Scientist: The target is a protein annotated as a Ni/Fe hydrogenase from Balneolaceae, possibly just one domain of it. Its sequence is: MEKFLLIGVGNSGRADDGLGWLFLDEIKKRYPGIFITEYRYQLQVEDAELISHYDSVLFIDATQEKIPGGCALRPCESSGSFFYSSHLQSPEAIVYLSEELYGRTPVACTLHICGYEWELGEKPEKTALENLERALQLFHDTFFENAGPAIYKQKTEPVTL

The starting design is a 63-residue minibinder: MTELEFTEEMIEFYKKKVKEYRKLYEEYVKSGHPDAREAKQTLQLYKFFLGFWLHYRRYLLSQ

This is the structural model for those sequences.
Amino acid sequence: MEKFLLIGVGNSGRADDGLGWLFLDEIKKRYPGIFITEYRYQLQVEDAELISHYDSVLFIDATQEKIPGGCALRPCESSGSFFYSSHLQSPEAIVYLSEELYGRTPVACTLHICGYEWELGEKPEKTALENLERALQLFHDTFFENAGPAIYKQKTEPVTL
Amino acid sequence: MTELEFTEEMIEFYKKKVKEYRKLYEEYVKSGHPDAREAKQTLQLYKFFLGFWLHYRRYLLSQ
Repeated sequence: MEKFLLIGVGNSGRADDGLGWLFLDEIKKRYPGIFITEYRYQLQVEDAELISHYDSVLFIDATQEKIPGGCALRPCESSGSFFYSSHLQSPEAIVYLSEELYGRTPVACTLHICGYEWELGEKPEKTALENLERALQLFHDTFFENAGPAIYKQKTEPVTL
Repeated sequence: MTELEFTEEMIEFYKKKVKEYRKLYEEYVKSGHPDAREAKQTLQLYKFFLGFWLHYRRYLLSQ
């Protein structure tokens, strides 16, 4: 089965930490019926089983990283590194566990959206919402306008449509 | 051009890119080339885009 999963990670009660969920909300409005979506507060070990049923997974999450342009789509490489913290499991760890525990792993990327405000009970910050729109535009351009070169770390490699 | 026809063209494009970069990555690993990791990342991105277009074709055919 050729299956593509979107996983939005975050906490909508903590300002910009909700950007992954807001992204999914917009995707469902703009592309009704096209995508399989999952909302997660935090990734858990059980998600390794979930993603093992998919050929491709896009993780969407807010980041404190300063990214030129406010967002980036990056390959998600399997990593056996696992660290217990309030941030629990990384996408890279979940991809690793999918292969280790279930003998199958999807091809994965993470869409990072820059955030600035993380406090409980606060609304998303204005610039973060602009970055959300940039991420939605990047997604549209990448997957519906065939603008692939704009999202790669491979600076000199063209993606031709 | 129909959306399905366009989707099929994109599938063929990314299939060709995946084949090209699988071969390149394998050659780079064999030779110890310093760009082997970058080739692997590019291969992963082309596989990811191929996966999207295969999914979208399935969606279009289910309408």

What is the site like?

Colleague: It is a largely hydrophobic patch where the target's strands, carrying Phe4, Leu58 and Val107, meet a helix carrying Phe143 and Phe144. The binder's second helix lies across it, presenting Phe48, Phe49 and Phe52. At one end, the binder's Arg37 pairs with the target's Glu77; at the other, its His55 reaches the target's Ile34. Every structure and outcome here is a computer prediction, with nothing measured in an assay.

Scientist: The first mutant changes the binder's tyrosine 21 to serine and glutamine 41 to aspartate. Is it predicted to be a weaker binder?

Colleague: No, a stronger one, so it becomes the working design. Position 21, in the first helix, stays off the target. Gln41 donated a hydrogen bond to the target's Glu77, whereas Asp41 rests on the target's Pro75, with its negative charge near Glu77. The binder's Lys40 gains a salt bridge to that glutamate, which may offset the repulsion, but neither swap can be credited alone.

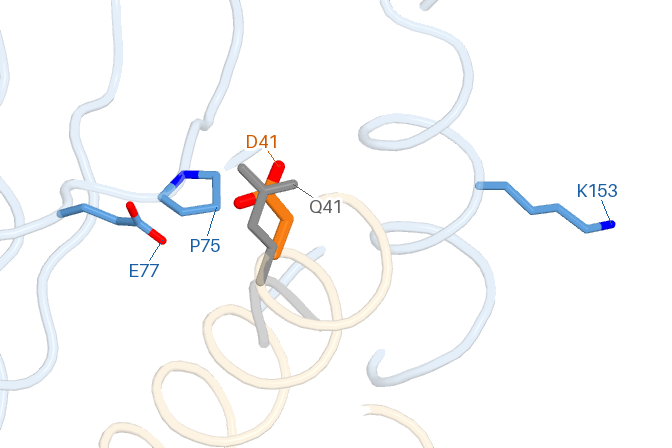
Glutamine 41 to aspartate near Pro75 and Glu77, with the old side chain gray, the new one orange and target residues blue. Dashes in these pictures mark polar contacts in a single prediction; the text goes by what most predictions agree on, which may be fewer bonds.

Scientist: Is phenylalanine 13 to valine with glycine 51 to isoleucine a predicted upgrade?

Colleague: No, it's a large downgrade. Position 13 has no lasting target contact either way. Gly51 only grazed the target's Phe4 and Ser56; isoleucine presses against its Asp55, Ser56 and Val107, and the binder's His55 loses a hydrogen bond to the target's Phe4 backbone. A branched side chain may prevent the helix from sitting close.

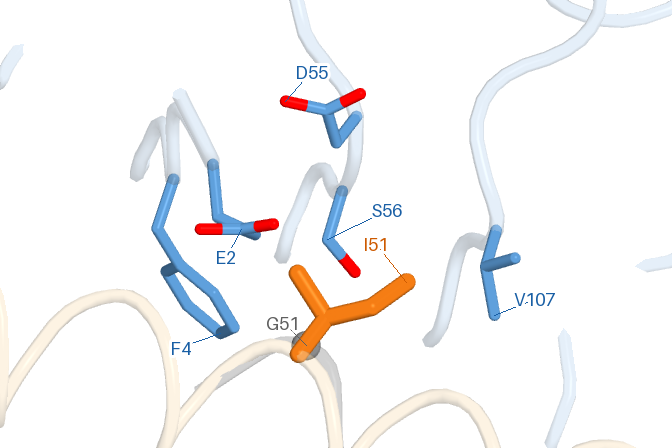
Glycine 51 to isoleucine beside the target's Asp55, Ser56 and Val107.

Scientist: Does phenylalanine 48 to tryptophan, together with glycine 51 to isoleucine, bring stronger predicted binding?

Colleague: No, it weakens sharply, and the binder finds no reliable placement. Phe48 was nestled among the target's Phe4, Leu58, Val107, Cys109 and Phe143. Adding bulk there and one helical turn away plausibly overfills the interface.

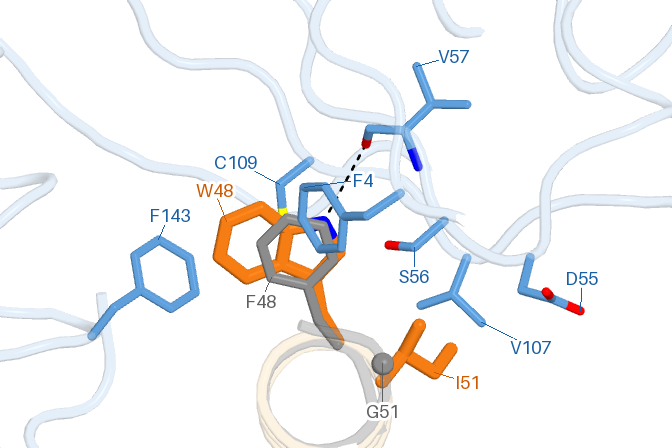
Phenylalanine 48 to tryptophan and glycine 51 to isoleucine, with the target's Phe4, Val107 and Phe143.

Scientist: Do phenylalanine 13 to lysine and histidine 55 to tyrosine weaken predicted binding?

Colleague: No, they strengthen it, and both join the working design. Lys13 stays clear of the target. Like the histidine, Tyr55 touches the target's Phe4 and hydrogen-bonds to its Ile34 backbone; it gives up the bond to Phe4 but adds contact with Lys3. The larger ring may cover this edge better. The binder's Phe49 also reaches the target's Leu73, though the swaps' contributions can't be separated.

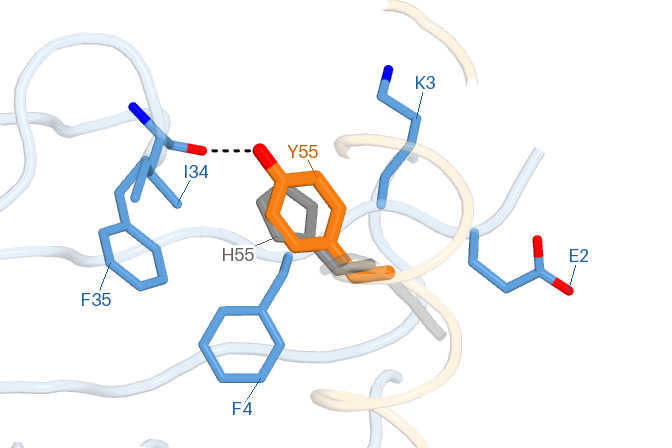
Histidine 55 to tyrosine beside the target's Lys3, Phe4 and Ile34.

Scientist: Would phenylalanine 48 to valine with tyrosine 55 to alanine be an upgrade?

Colleague: No, the prediction is a steep downgrade. Val48 no longer reaches the target's Ser56, Val57 or Leu58, and Ala55 loses the bond to its Ile34. The binder's Gln44 gains hydrogen bonds to the target backbone, but these apparently can't replace two buried rings.

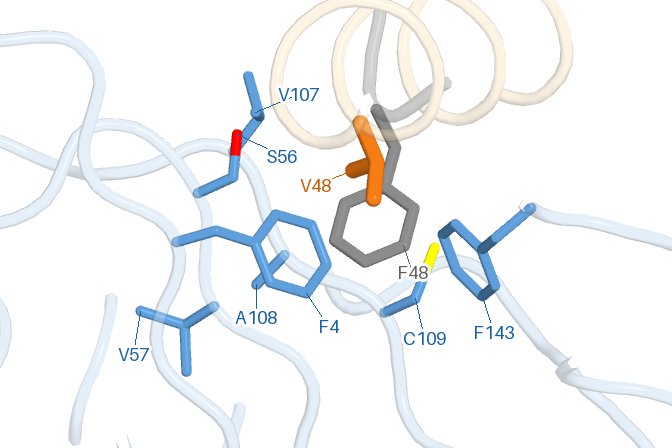
Phenylalanine 48 to valine among the target's Phe4, Val57, Val107 and Phe143.

Scientist: Does glutamate 3 to phenylalanine with phenylalanine 48 to isoleucine give stronger predicted binding?

Colleague: No, much weaker. Position 3, previously free, now lies along the target's tail, touching Ile151 and Val159 and making backbone hydrogen bonds. But Ile48 loses the target's Val57, Leu58 and Val107. I infer that extra contact with a tail is a poor trade for a well-filled pocket.

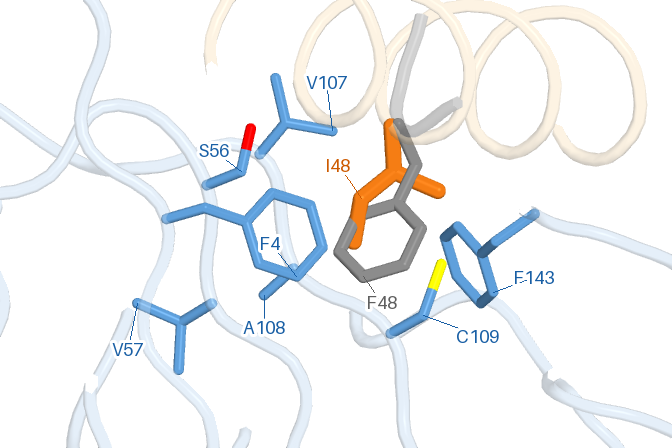
Phenylalanine 48 to isoleucine near the target's Phe4, Val57 and Val107.

Scientist: Do lysine 13 to valine and phenylalanine 48 to tyrosine make a weaker binder?

Colleague: Yes, far weaker in the prediction, with no dependable bound arrangement. Lys13 had no target contact to lose. Tyrosine adds a hydroxyl to the ring that filled the pocket, and burying that group without a partner could be costly.

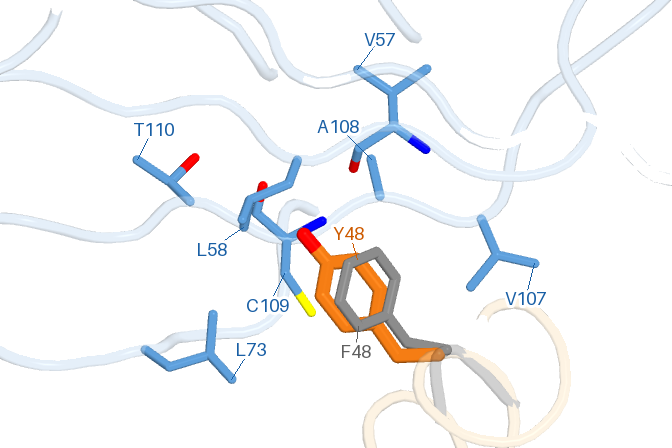
Phenylalanine 48 to tyrosine, with the mutant laid onto the earlier design's pose, near the target's Val57, Leu58 and Cys109.

Scientist: Is phenylalanine 6 to lysine with serine 21 to tryptophan an upgrade?

Colleague: No, it's predicted to be a sideways move, so neither is kept. Lys6, in the first helix, trades the ring's contact with the target's Gly148 for a hydrogen bond to its Phe144 backbone. Trp21 remains off the interface. This rim seems to accept either polar or aromatic contact.

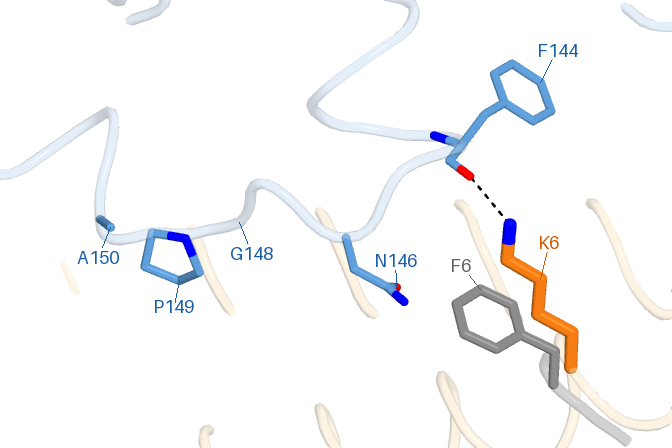
Phenylalanine 6 to lysine near the target's Phe144, Asn146 and Gly148.

Scientist: Do methionine 10 to arginine and phenylalanine 52 to leucine strengthen predicted binding?

Colleague: No, it roughly matches the working design, which stays. Arg10 makes a salt bridge with the target's Glu145, where methionine had no steady contact. Leu52 keeps the target's Phe4, Phe35 and Phe143 but loses Phe144. A gain and a loss may cancel, or both may be minor.

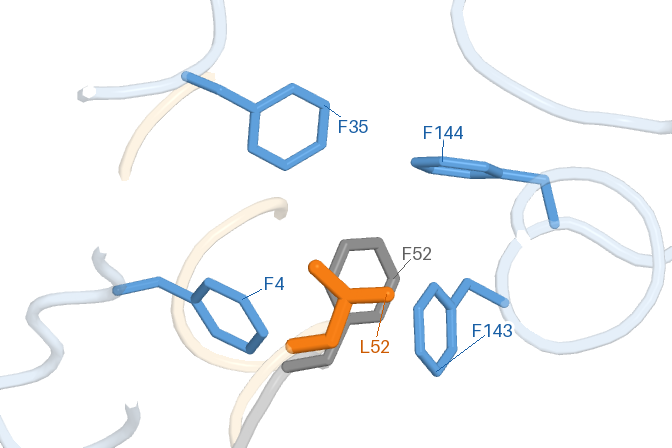
Phenylalanine 52 to leucine among the target's Phe4, Phe35, Phe143 and Phe144.

Scientist: Do glutamate 3 to arginine and tyrosine 55 to arginine weaken it?

Colleague: Yes, predicted binding falls a long way. Arg3 stays off the target. Arg55 keeps the bond to the target's Ile34 backbone and touches its Glu2 and Phe4, but loses Lys3, and the binder shifts position. That hydrogen bond alone seems insufficient; the flat ring may help seat the helix.

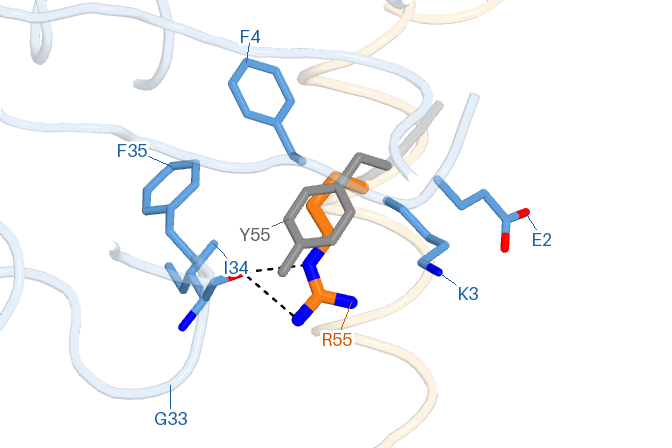
Tyrosine 55 to arginine beside the target's Glu2, Phe4 and Ile34.

Scientist: Is glutamate 3 to methionine with phenylalanine 48 to tyrosine an upgrade?

Colleague: No, it's a severe predicted downgrade, and the binder's placement becomes uncertain. Glu3 made no lasting target contact. Tyr48 has now given this result alongside different partner swaps, which strengthens the suspicion that the pocket rejects its hydroxyl.

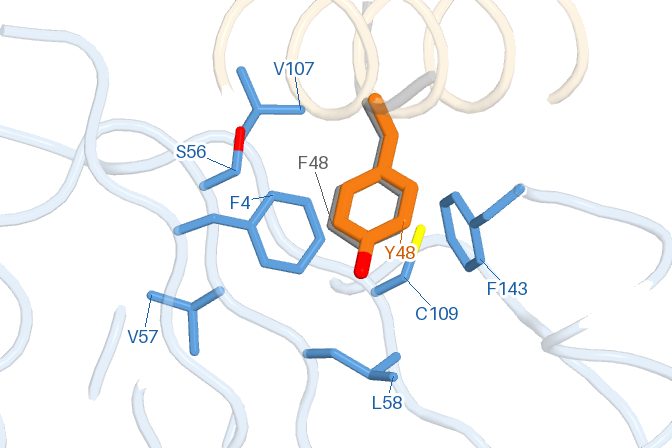
Phenylalanine 48 to tyrosine with the target's Phe4, Leu58, Val107 and Phe143.

Scientist: Does threonine 2 to tryptophan with glutamine 44 to asparagine bring stronger binding?

Colleague: No, predicted binding weakens. Trp2, at the binder's tip, just brushes the target's Ile151, and Asn44 touches its Pro75 as glutamine did. The binder's Arg58 loses the target's Met1, but these contacts don't clearly explain the decline.

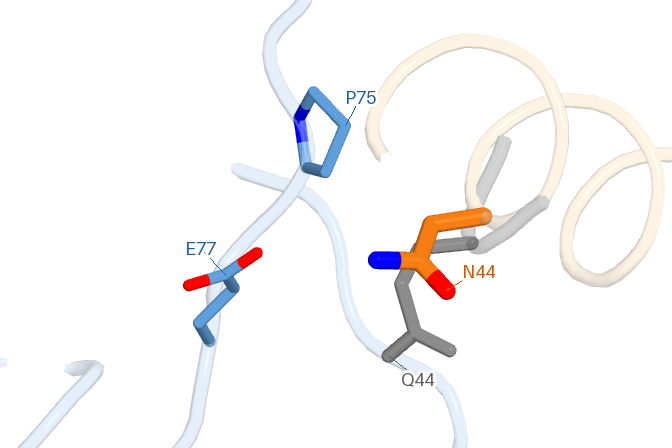
Glutamine 44 to asparagine near the target's Pro75 and Glu77.

Scientist: Do glutamine 44 to histidine and tryptophan 53 to arginine make it a weaker binder?

Colleague: No, it's predicted to be stronger, and both enter the working design. His44 keeps the target's Pro75, adds Val107 and hydrogen-bonds to the Ala108 backbone. Trp53 leaned on the target's Phe143, whereas Arg53 hydrogen-bonds to that residue's backbone. Both plausibly satisfy polar backbone groups bordering the hydrophobic patch, though either could account for the gain.

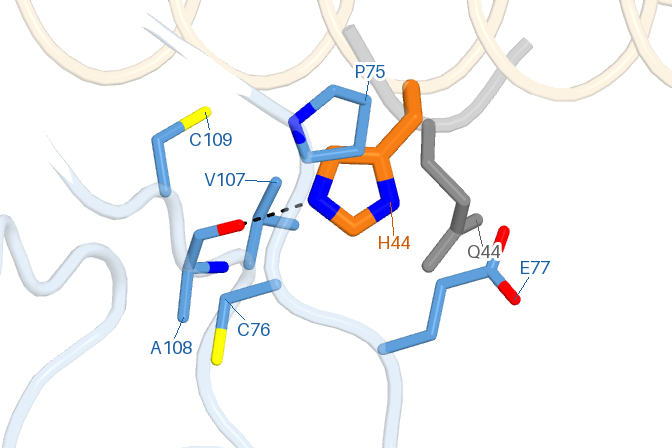
Glutamine 44 to histidine beside the target's Pro75, Val107 and Ala108.

Scientist: Is lysine 19 to glutamate with aspartate 41 to glutamine an upgrade?

Colleague: No, the prediction is about level, and neither is kept. Position 19 stays away from the target. Gln41 still touches the target's Pro75 and removes the like charge near its Glu77, while the binder's Lys40 stops lying against that glutamate. So aspartate doesn't appear essential here.

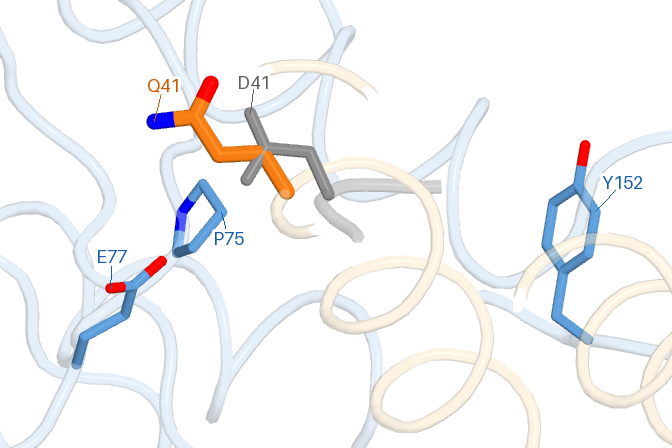
Aspartate 41 to glutamine near the target's Pro75 and Glu77.

Scientist: Does phenylalanine 6 to tryptophan with methionine 10 to histidine strengthen predicted binding?

Colleague: No, it's much the same, so the working design stands. Trp6 moves from the target's Asn146 to its Phe144 and Ala147, and hydrogen-bonds to the Glu145 backbone. His10, like methionine, only skims the surface. Contacts on this rim again seem to add little.

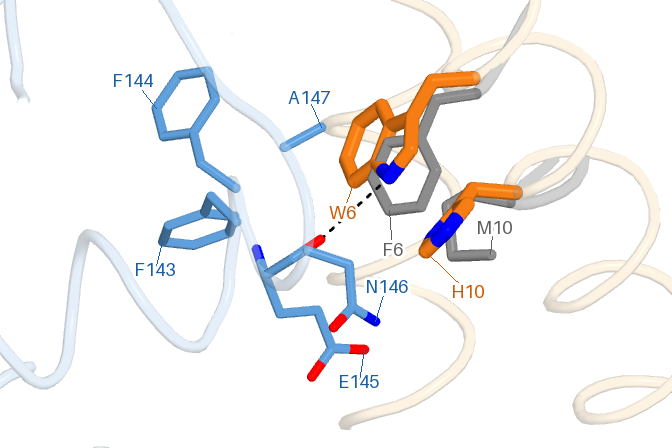
Phenylalanine 6 to tryptophan and methionine 10 to histidine near the target's Phe144, Glu145 and Asn146.

Scientist: Do tyrosine 14 to glutamate and aspartate 35 to glutamate weaken it?

Colleague: No, predicted binding is essentially unchanged, and neither is carried forward. Position 14 in the first helix and position 35 in the connecting loop lack steady target contacts before and after, which fits the outcome.

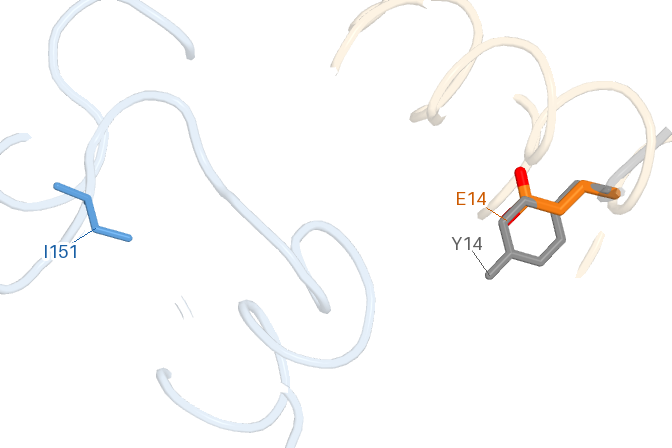
Tyrosine 14 to glutamate, shown with the target's Ile151.

Scientist: Is aspartate 35 to glutamate with glycine 51 to asparagine an upgrade?

Colleague: No, it's a major predicted downgrade. Glu35 remains off the target and was tolerated in the previous mutant, so suspicion falls on Asn51. It bonds to the target's Phe143 backbone, but the binder shifts, its Arg53 loses that same partner, and its Tyr56 leaves the target's Ile34. As with isoleucine, there seems to be too little room.

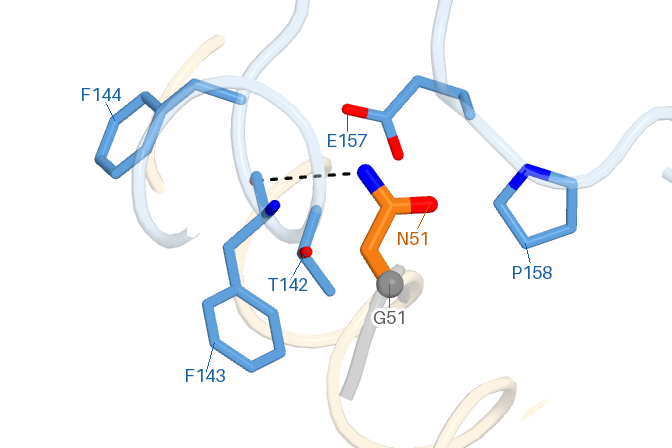
Glycine 51 to asparagine, with the old binder laid onto the new pose, near the target's Thr142, Phe143 and Phe144.

Scientist: Do phenylalanine 52 to tyrosine and tyrosine 55 to asparagine bring stronger binding?

Colleague: No, it's predicted to weaken. Tyr52 loses the target's Phe35 and Phe144. Asn55 holds the bond to its Ile34 but loses Glu2 and Lys3. The binder's Arg57 gains a salt bridge to the target's Glu2, which apparently doesn't make up for the poorer packing.

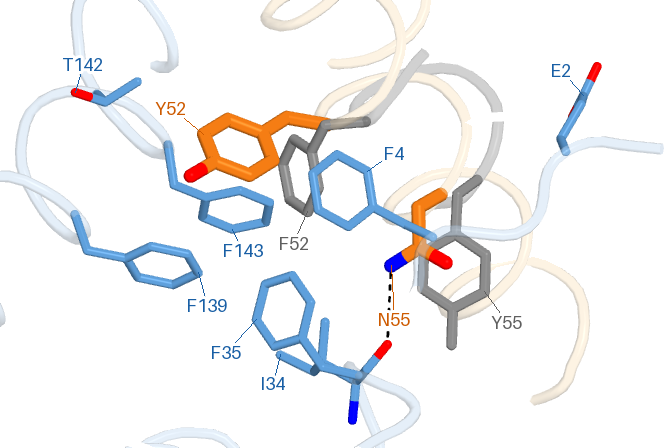
Phenylalanine 52 to tyrosine and tyrosine 55 to asparagine near the target's Phe4, Ile34, Phe35 and Phe143.

Scientist: Do glutamate 38 to alanine and aspartate 41 to proline make a weaker binder?

Colleague: Yes, much weaker by prediction. Position 38 has no steady target contact either way. The binder shifts, and position 41 leaves the target's Pro75 to hover near its Pro32 and Ile34. Proline lacks the backbone NH that a helix uses for hydrogen bonding, so it may distort the binding helix.

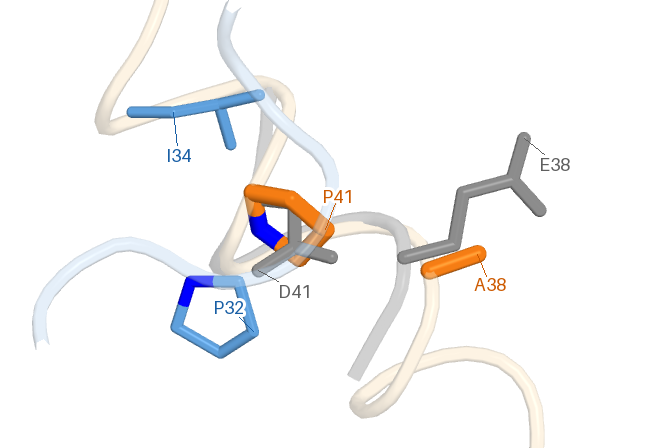
Aspartate 41 to proline and glutamate 38 to alanine, with the old binder laid onto the new pose, near the target's Pro32 and Ile34.

Scientist: Which design comes out best overall?

Colleague: The working design carrying Lys13, Ser21, Asp41, His44, Arg53 and Tyr55. It is predicted to bind far better than the start, with a confidently modelled interface. Its sequence is: MTELEFTEEMIEKYKKKVKESRKLYEEYVKSGHPDAREAKDTLHLYKFFLGFRLYYRRYLLSQ

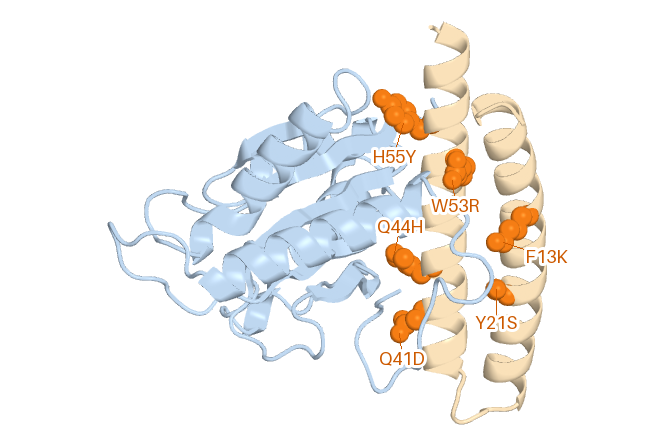
The final complex, with the target pale blue, the binder pale orange and side chains that differ from the start as orange spheres.

Scientist: So what does this target want from a binder?

Colleague: The predictions favor an unbroken helix with phenylalanine at 48, filling the pocket around the target's Phe4, Leu58, Val107 and Phe143. Every mutant with something smaller, larger or more polar there fares far worse. They also favor glycine at 51, a nonpolar side chain at 52, and tyrosine at 55, which combines ring contact with a hydrogen bond to the target's Ile34 backbone.

Around that core, the best design uses His44 and Arg53 to bond with the target's backbone, and Arg37 and Lys40 to pair with its Glu77. Since the swaps come in pairs, individual credit remains an inference. The binder's first-helix positions 6, 10, 14 and 21 look permissive. The predictions argue against bulk at 51, proline at 41, and giving up central packing for extra contacts at the rim.